Substitutions in a nanobody against Nonomuraea profilin

Target, profilin from Nonomuraea (possibly one domain of it): MDVLQHCVDYDVIGSGKFSSAAVIGLDGELLAASEGYAPSPQERHAIVDGFEDLSRVEAAGLKLCGQKFFFISFTGRSLYLKRGPDGAIVVKIKRSIIVAQYVAPIQAPEAGPILESIADELISAGY

Starting nanobody (VHH): QVQLQESGGGLVQAGGSLRLSCAASERIFNTYRLGWFRQAPGREREFLAQINLSGILRYYAESVKDRTTISRDNAKNTVYLEMNNLNADDTGIYFCAAVPPFEGPKPEEYDYWGQGTQVTVSS

The two are predicted to dock like this:
């Protein structure tokens, strides 16, 4: 069983707070994704590059499956972004990046701690 | 060595509540998710609840989620199970168990088990 795919399906989506999620490698490879969610190769590389040069994300946000999300904040490992009432959180951990989207009425103060907790467990498991 | 130790079982009146404790070794408590199962006579072990390392992710079996709470106290390396509105079908041995993150709810996925504590619900 694939640990990353299980994490996406049962922890991230299974929490009931996220509509879509993926895990990407630091080289931009798509490692796991929830049903029907596949950010393009260009979008995945923009995410990776955004952690190397935050100024582009601050200025232009990120595109995820064709939808543009605008930068709100960065914690040193996590990008918080918004698209109107909906949002996305992108967390870089040791060997991968978690991307998760949530929709209204879910908000970042509710969604964020869940994804950060999952990220911490992935780090402990060597991801 | 004892890795998980349940306590708090005993005789409970129907309609009452139970509160079970599971003391875990520091290593298990800080590296595994913790969960609760029960086993009635002649039946297979039944998943009840699981809590992740931070306590933020809490999973419940559908059959009991409306009356069950799992929680953890990091100062005491202890996980708790509270269940309300008990009935005779809740009688059984309740087990604490530990599982690597991103697994569950199947019993075969759990690496460590306590010895269990008996809960008996009387009418």

The site is helical, with target Val3, His6, Cys7, Tyr10, Asp11 and Ser15 in one stretch and Pro113, Ile114, Ser117, Ile118, Glu121, Leu122, Ser124 and Ala125 in another. Numbering is sequential along each chain, not by an antibody scheme.

At the start, binder Arg33 in CDR1 forms salt bridges with target Asp11 and Glu121. In CDR2, Asn52 hydrogen-bonds to target Ser117 and Glu121, Ser54 to Ser117, and Tyr59 to Asp11, while binder Ile56 and Leu57 supply packing. Phe102 in CDR3 lies against both stretches.

All structures and binding effects here, however plausible, are computed rather than measured. Each mutant is made from the incumbent, the best nanobody so far.

1. Leucine 53 to tryptophan, isoleucine 56 to asparagine and proline 101 to leucine together are predicted to weaken binding. Trp53 gains a backbone hydrogen bond to target Glu121 and reaches Ser124, while Asn56 trades some packing for a bond to the backbone of target Pro113. Binder Asn52 loses its hold on target Glu121, but no single substitution can be blamed.

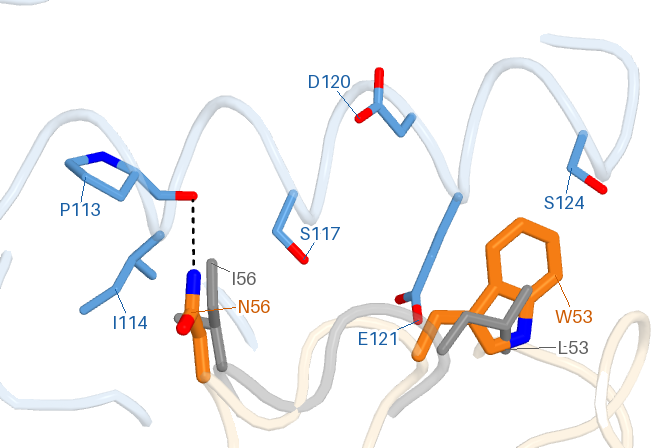
Isoleucine 56 to asparagine and leucine 53 to tryptophan, old side chains gray and new orange, with target Pro113, Glu121 and Ser124 in blue. Each close-up shows one of several predicted models, with close polar atoms joined by dashes; the description keeps to bonds found in a majority of the models.

2. With leucine 53 to isoleucine and glycine 104 to alanine, the mutant outperforms the start in silico and becomes the incumbent. Leu53 only grazes target Glu121, whereas Ile53 packs against it and adds a backbone hydrogen bond. Ala104 merely brushes target His6 and Tyr10, so a better fit at 53 is the likelier cause.

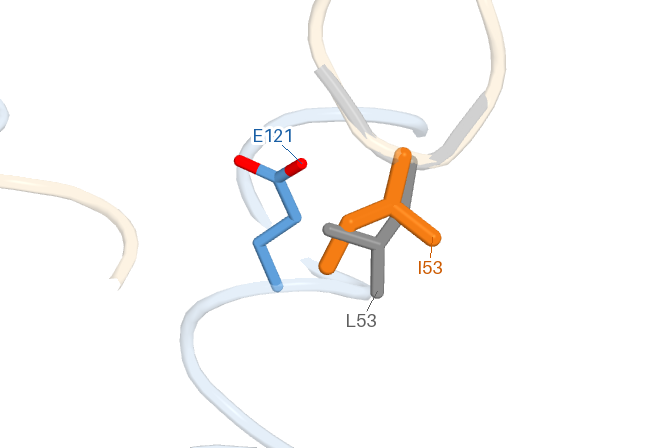
Leucine 53 to isoleucine, beside target Glu121.

3. Asparagine 52 to threonine, tyrosine 59 to threonine and phenylalanine 102 to leucine are expected to reduce affinity sharply. Thr52 loses the hydrogen bonds to target Ser117 and Glu121, and Thr59 appears too short to keep those to target Asp11 and the Tyr10 backbone. Leu102 covers less of the site, and binder Ile53 and Ser54 also lose their hydrogen bonds.

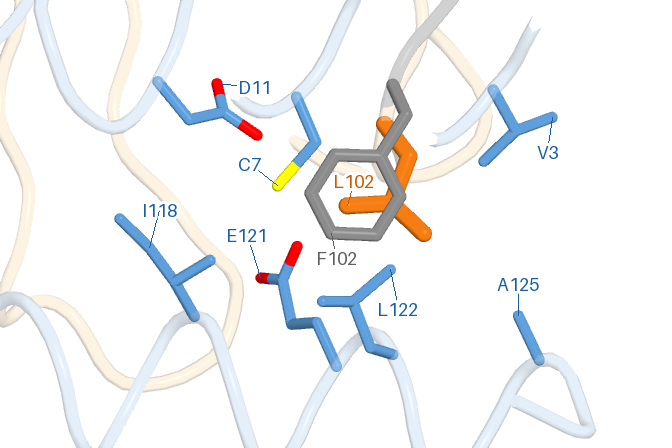
Phenylalanine 102 to leucine, among target Val3, Cys7, Glu121 and Leu122.

4. Pairing isoleucine 56 to valine with leucine 57 to phenylalanine is expected to hurt badly. Val56 keeps the same target partners, but Phe57 leaves target Ile118 for Asp11 and Ser15. Exchanging a hydrophobic contact for a ring against polar side chains is a plausible cost.

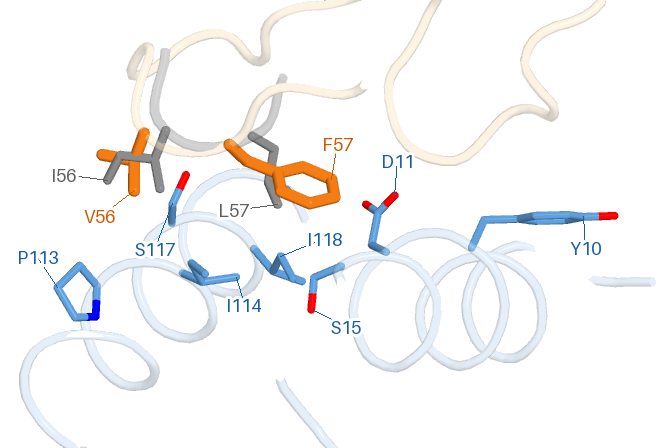
Leucine 57 to phenylalanine and isoleucine 56 to valine, with target Asp11, Ser15, Ile114 and Ile118.

5. Isoleucine 53 to arginine with isoleucine 56 to tyrosine leaves predicted binding about the same, and the incumbent stays. Arg53 exchanges contact with target Glu121 for hydrogen bonds to Ser124 and the Asp120 backbone, while Tyr56 covers the same patch as isoleucine. The new bonds may offset CDR3 contacts lost at target His6 and Tyr10.

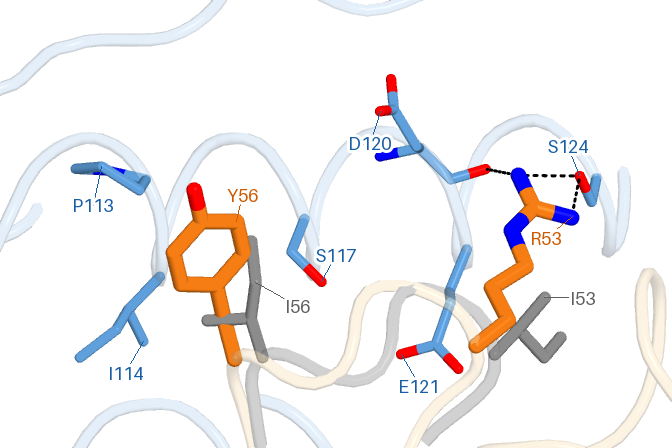
Isoleucine 56 to tyrosine and isoleucine 53 to arginine, with target Pro113, Asp120 and Ser124.

6. The mutant carrying asparagine 52 to histidine, proline 101 to phenylalanine and phenylalanine 102 to lysine underperforms severely in silico. It cannot be placed reliably, so its contacts are unknown. All the replaced residues touch target Glu121 in the incumbent, and lysine would bring a charge to the nonpolar surface of target Val3, Cys7 and Leu122.

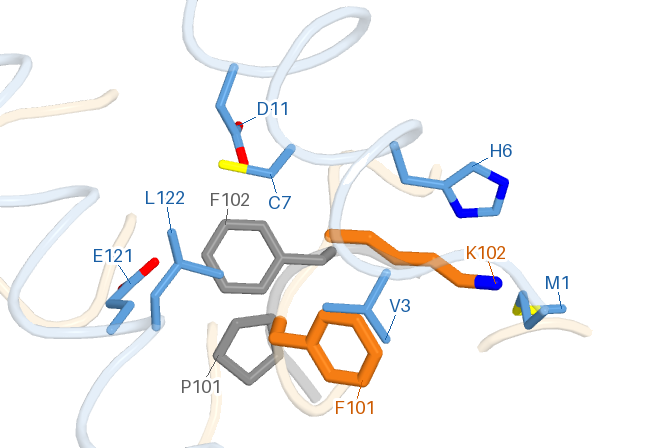
Phenylalanine 102 to lysine and proline 101 to phenylalanine, laid onto the incumbent's pose near target Val3, Cys7 and Glu121.

7. Isoleucine 56 to tyrosine, phenylalanine 102 to leucine and glutamate 103 to glycine are predicted to strengthen binding, and all carry forward. Tyr56 keeps the packing against target Pro113, Ile114 and Ser117. Leu102 withdraws from the target's N-terminal stretch but stays on Glu121 and Leu122, adding a backbone hydrogen bond to Glu121. Gly103 makes no lasting contact, though removing a loosely engaged negative charge near an acidic site may help.

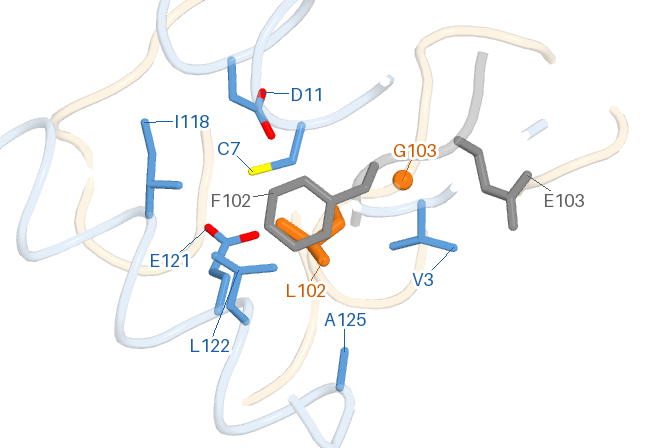
Phenylalanine 102 to leucine and glutamate 103 to glycine, with target Val3, Cys7, Glu121 and Leu122.

8. Asparagine 52 to tyrosine plus leucine 102 to histidine is expected to reduce affinity greatly. No dependable binding arrangement emerges. Tyrosine may be too bulky where Asn52 bonds to target Ser117 and Glu121, and histidine too polar to replace leucine against target Leu122.

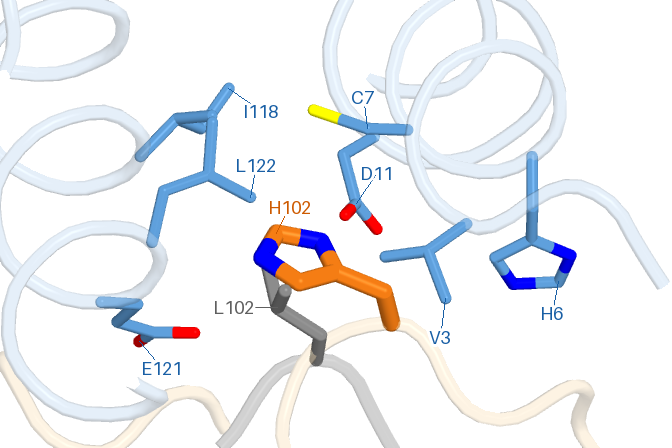
Leucine 102 to histidine, with target Cys7, Glu121 and Leu122.

9. Serine 54 to asparagine, leucine 57 to threonine and tyrosine 59 to phenylalanine are predicted to weaken binding drastically. The mutant's placement is uncertain, so only the old contacts offer clues. Phenylalanine lacks the hydroxyl suited to target Asp11, threonine offers less to target Ile114 and Ile118, and asparagine may disturb the bond to target Ser117.

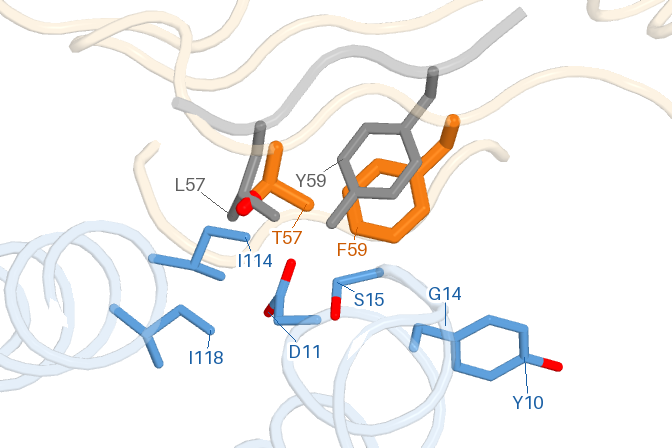
Tyrosine 59 to phenylalanine and leucine 57 to threonine, with target Tyr10, Asp11, Ile114 and Ile118.

10. With asparagine 52 to leucine, serine 54 to leucine and leucine 57 to valine, the mutant underperforms by a wide margin in silico. Its position on the target is unresolved. Leucine side chains cannot reproduce the hydrogen bonds from binder Asn52 and Ser54 to target Ser117, and valine shortens the reach toward target Ile118.

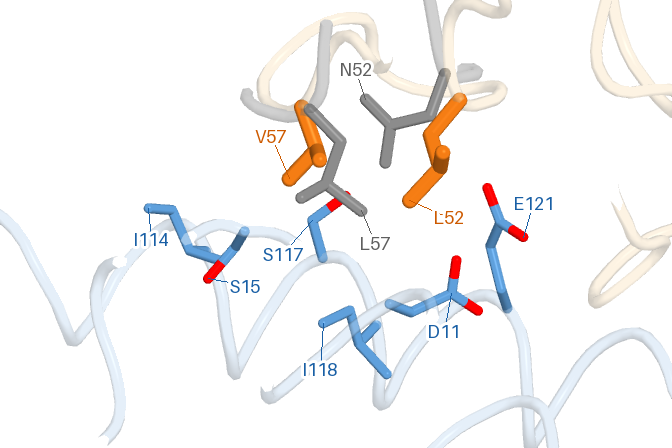
Leucine 57 to valine and asparagine 52 to leucine, with target Ser117, Ile118 and Glu121.

11. Combining asparagine 52 to serine with proline 101 to leucine is expected to hurt greatly. Ser52 bonds to target Glu121 but not Ser117. Leu101 extends to target Val3, Ala125 and Tyr127, yet binder Leu102 loses its backbone bond, and Tyr56 and Leu57 come off target Ile114. The added reach seems to come at the expense of the existing fit.

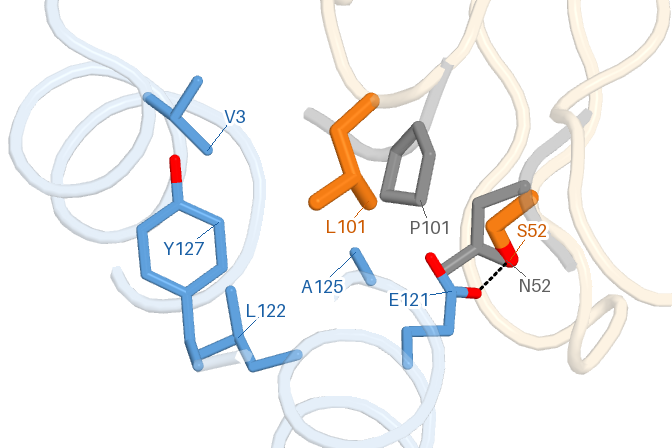
Proline 101 to leucine and asparagine 52 to serine, with the old binder laid onto the new pose near target Val3, Glu121 and Tyr127.

12. Arginine 33 to histidine, leucine 102 to arginine and proline 105 to leucine bring a large drop in expected affinity. The modelled complex is too uncertain to read. Histidine, shorter and mostly neutral, is unlikely to preserve the salt bridges to target Asp11 and Glu121, and the other substitutions put packing against target Leu122 and Tyr10 at risk.

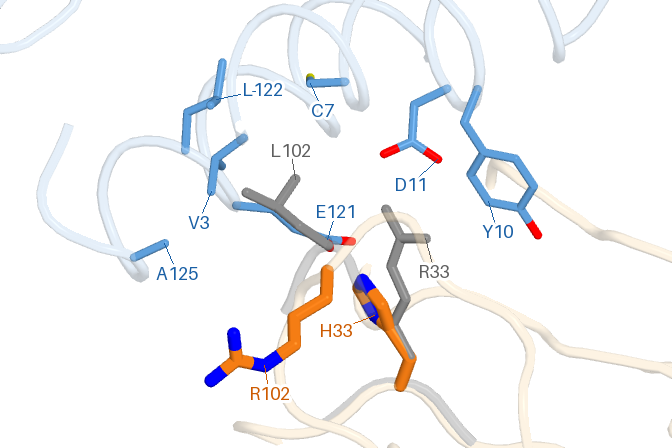
Leucine 102 to arginine and arginine 33 to histidine, laid onto the incumbent's pose near target Asp11, Glu121 and Leu122.

13. Tyrosine 56 to asparagine, arginine 58 to threonine and alanine 104 to glycine are expected to enhance affinity, making this mutant the incumbent. Where tyrosine only packs, Asn56 hydrogen-bonds to target Ser117 and the Pro113 backbone while still touching Ile114. Binder Ile53 regains its backbone bond to target Glu121, although Asn52 loses its hydrogen bonds. Positions 58 and 104 make little or no contact, which suggests Asn56 matters most.

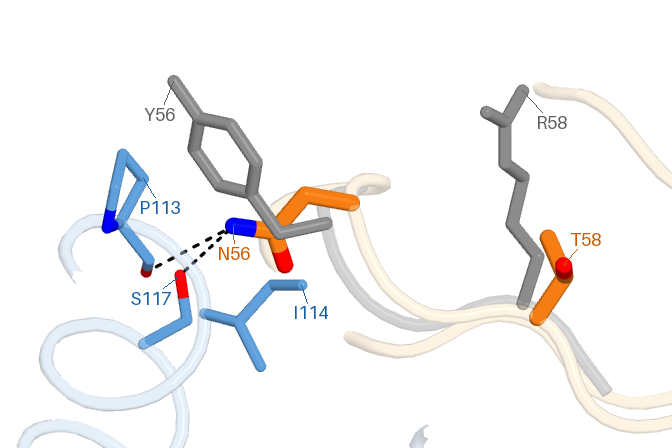
Tyrosine 56 to asparagine and arginine 58 to threonine, with target Pro113, Ile114 and Ser117.

14. The mutant with asparagine 56 to tyrosine and proline 101 to leucine underperforms in silico. Tyr56 replaces hydrogen bonds with packing, Leu101 lacks proline's contact with target Ser124, and binder Ile53 releases target Glu121. Binder Asn52 recovers its bonds, apparently without making up the difference.

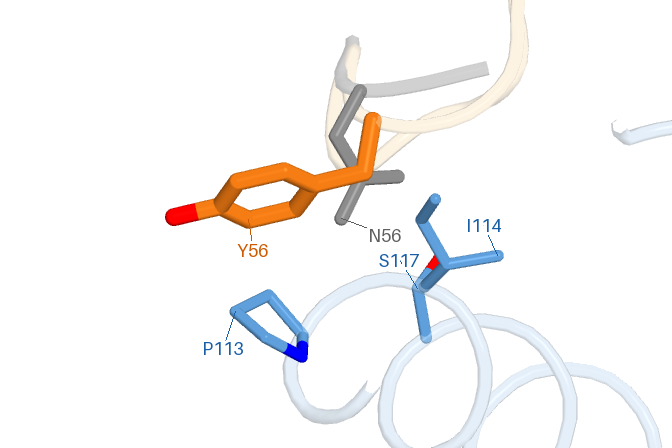
Asparagine 56 to tyrosine, against target Pro113, Ile114 and Ser117.

15. Asparagine 52 to lysine and leucine 102 to methionine are predicted to weaken binding severely. No trustworthy pose results. Asn52 now makes only glancing contact, so lysine may hurt through crowding or repulsion from binder Arg33. Methionine may also fit less well against target Leu122 and Ala125.

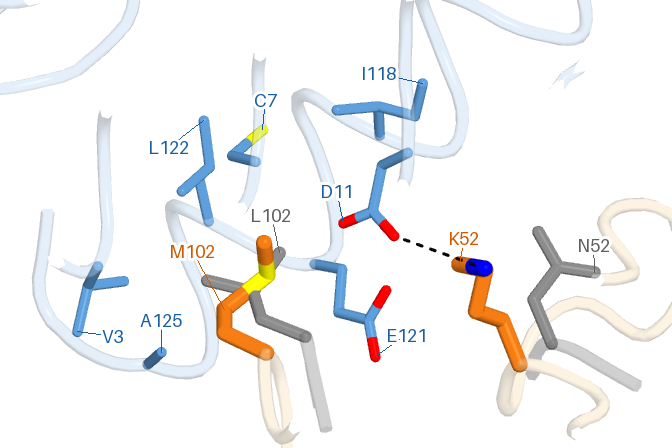
Leucine 102 to methionine and asparagine 52 to lysine, with target Glu121, Leu122 and Ala125.

16. Together, threonine 31 to serine, tyrosine 32 to phenylalanine and proline 101 to leucine are expected to hurt. Neither CDR1 position holds a target contact before or after. Leu101 loses target Ser124, and binder Arg33 and Ile53 lose packing against target Glu121. Proline's rigidity may help seat these residues, though an indirect CDR1 effect remains possible.

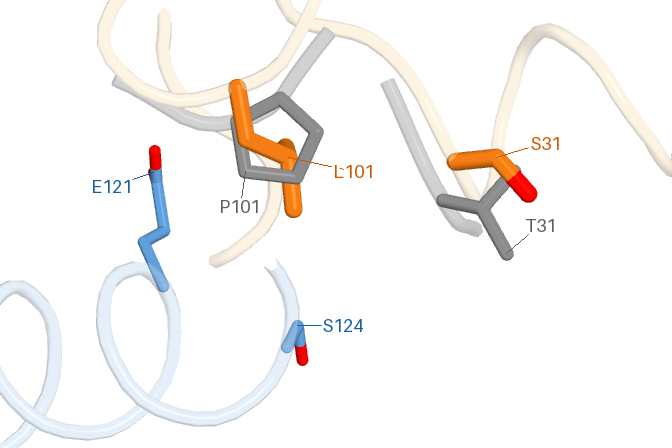
Proline 101 to leucine and threonine 31 to serine, with target Glu121 and Ser124.

17. Serine 54 to threonine with proline 101 to arginine is expected to reduce affinity steeply. Thr54 still bonds to target Ser117, and Arg101 still lies against target Glu121 and Ser124. Binder Gln50 gains a bond to target Tyr10, while Arg33 and Ile53 lose the same contacts as in mutant 16. The contacts do not explain so large a drop.

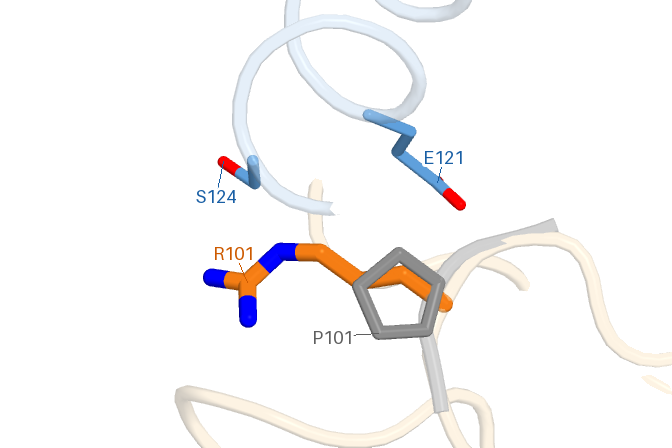
Proline 101 to arginine, beside target Glu121 and Ser124.

18. With asparagine 52 to glycine, isoleucine 53 to arginine and asparagine 56 to tyrosine, the mutant roughly matches the incumbent in silico and is not kept. Position 52 has little contact to lose. Arg53 again leaves target Glu121 to bond with Ser124 and the Asp120 backbone, and binder Gln50 bonds to target Tyr10, perhaps balancing the hydrogen bonds lost with Asn56.

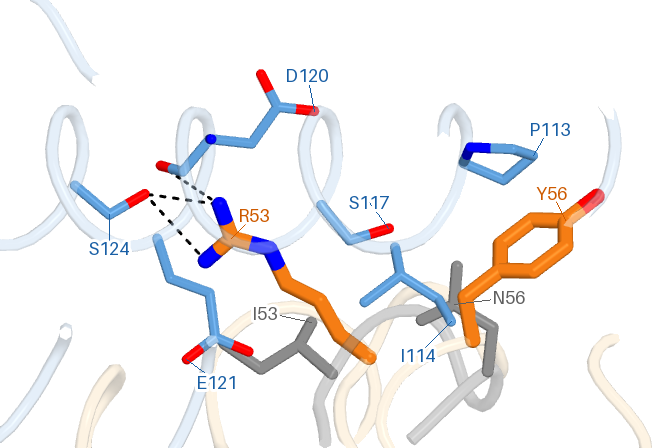
Asparagine 56 to tyrosine and isoleucine 53 to arginine, with target Pro113, Ile114, Asp120 and Ser124.

The best design is mutant 13: QVQLQESGGGLVQAGGSLRLSCAASERIFNTYRLGWFRQAPGREREFLAQINISGNLTYYAESVKDRTTISRDNAKNTVYLEMNNLNADDTGIYFCAAVPPLGGPKPEEYDYWGQGTQVTVSS

It differs from the start by leucine 53 to isoleucine, isoleucine 56 to asparagine, arginine 58 to threonine, phenylalanine 102 to leucine and glutamate 103 to glycine. It far outperforms the start in silico, and its interface is predicted with confidence.

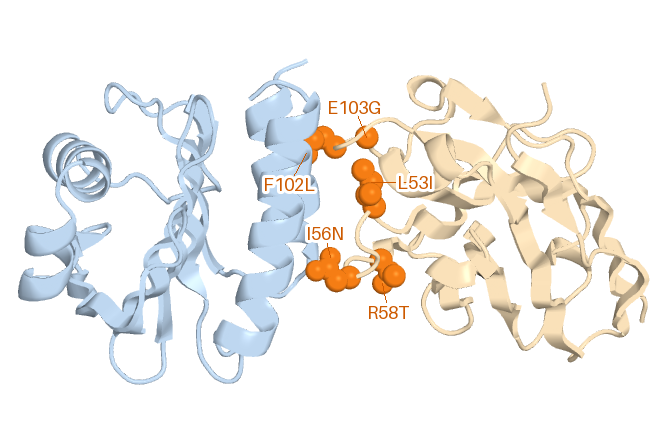
The whole final complex, target pale blue and binder pale orange, with side chains that differ from the start as orange spheres.

The predictions favor a binder organized around target Asp11 and Glu121. Binder Arg33 pairs its positive charge with both, and Tyr59 hydrogen-bonds to Asp11 while joining Pro105 against target Tyr10. Binder Ile53, Pro101 and Leu102 surround Glu121 with nonpolar side chains, with backbone hydrogen bonds from 53 and 102. Near target Pro113 and Ser117, the preference is for small polar residues, Ser54 and Asn56, beside an aliphatic Leu57 that covers target Ile114 and Ile118. Arginine at 53 with tyrosine at 56 is tolerated, without predicted gain.

The predictions disfavor replacing binder Pro101, Ser54, Leu57 or Tyr59 and, on thinner evidence, Arg33 or Pro105. They also disfavor bulky residues at 52, where even serine and threonine appear only in much poorer mutants, and charged residues, histidine or methionine at 102. Each preference is inferred from combined substitutions, and context matters: Asn56 and Leu102 both occur in underperforming mutants as well as in the best design.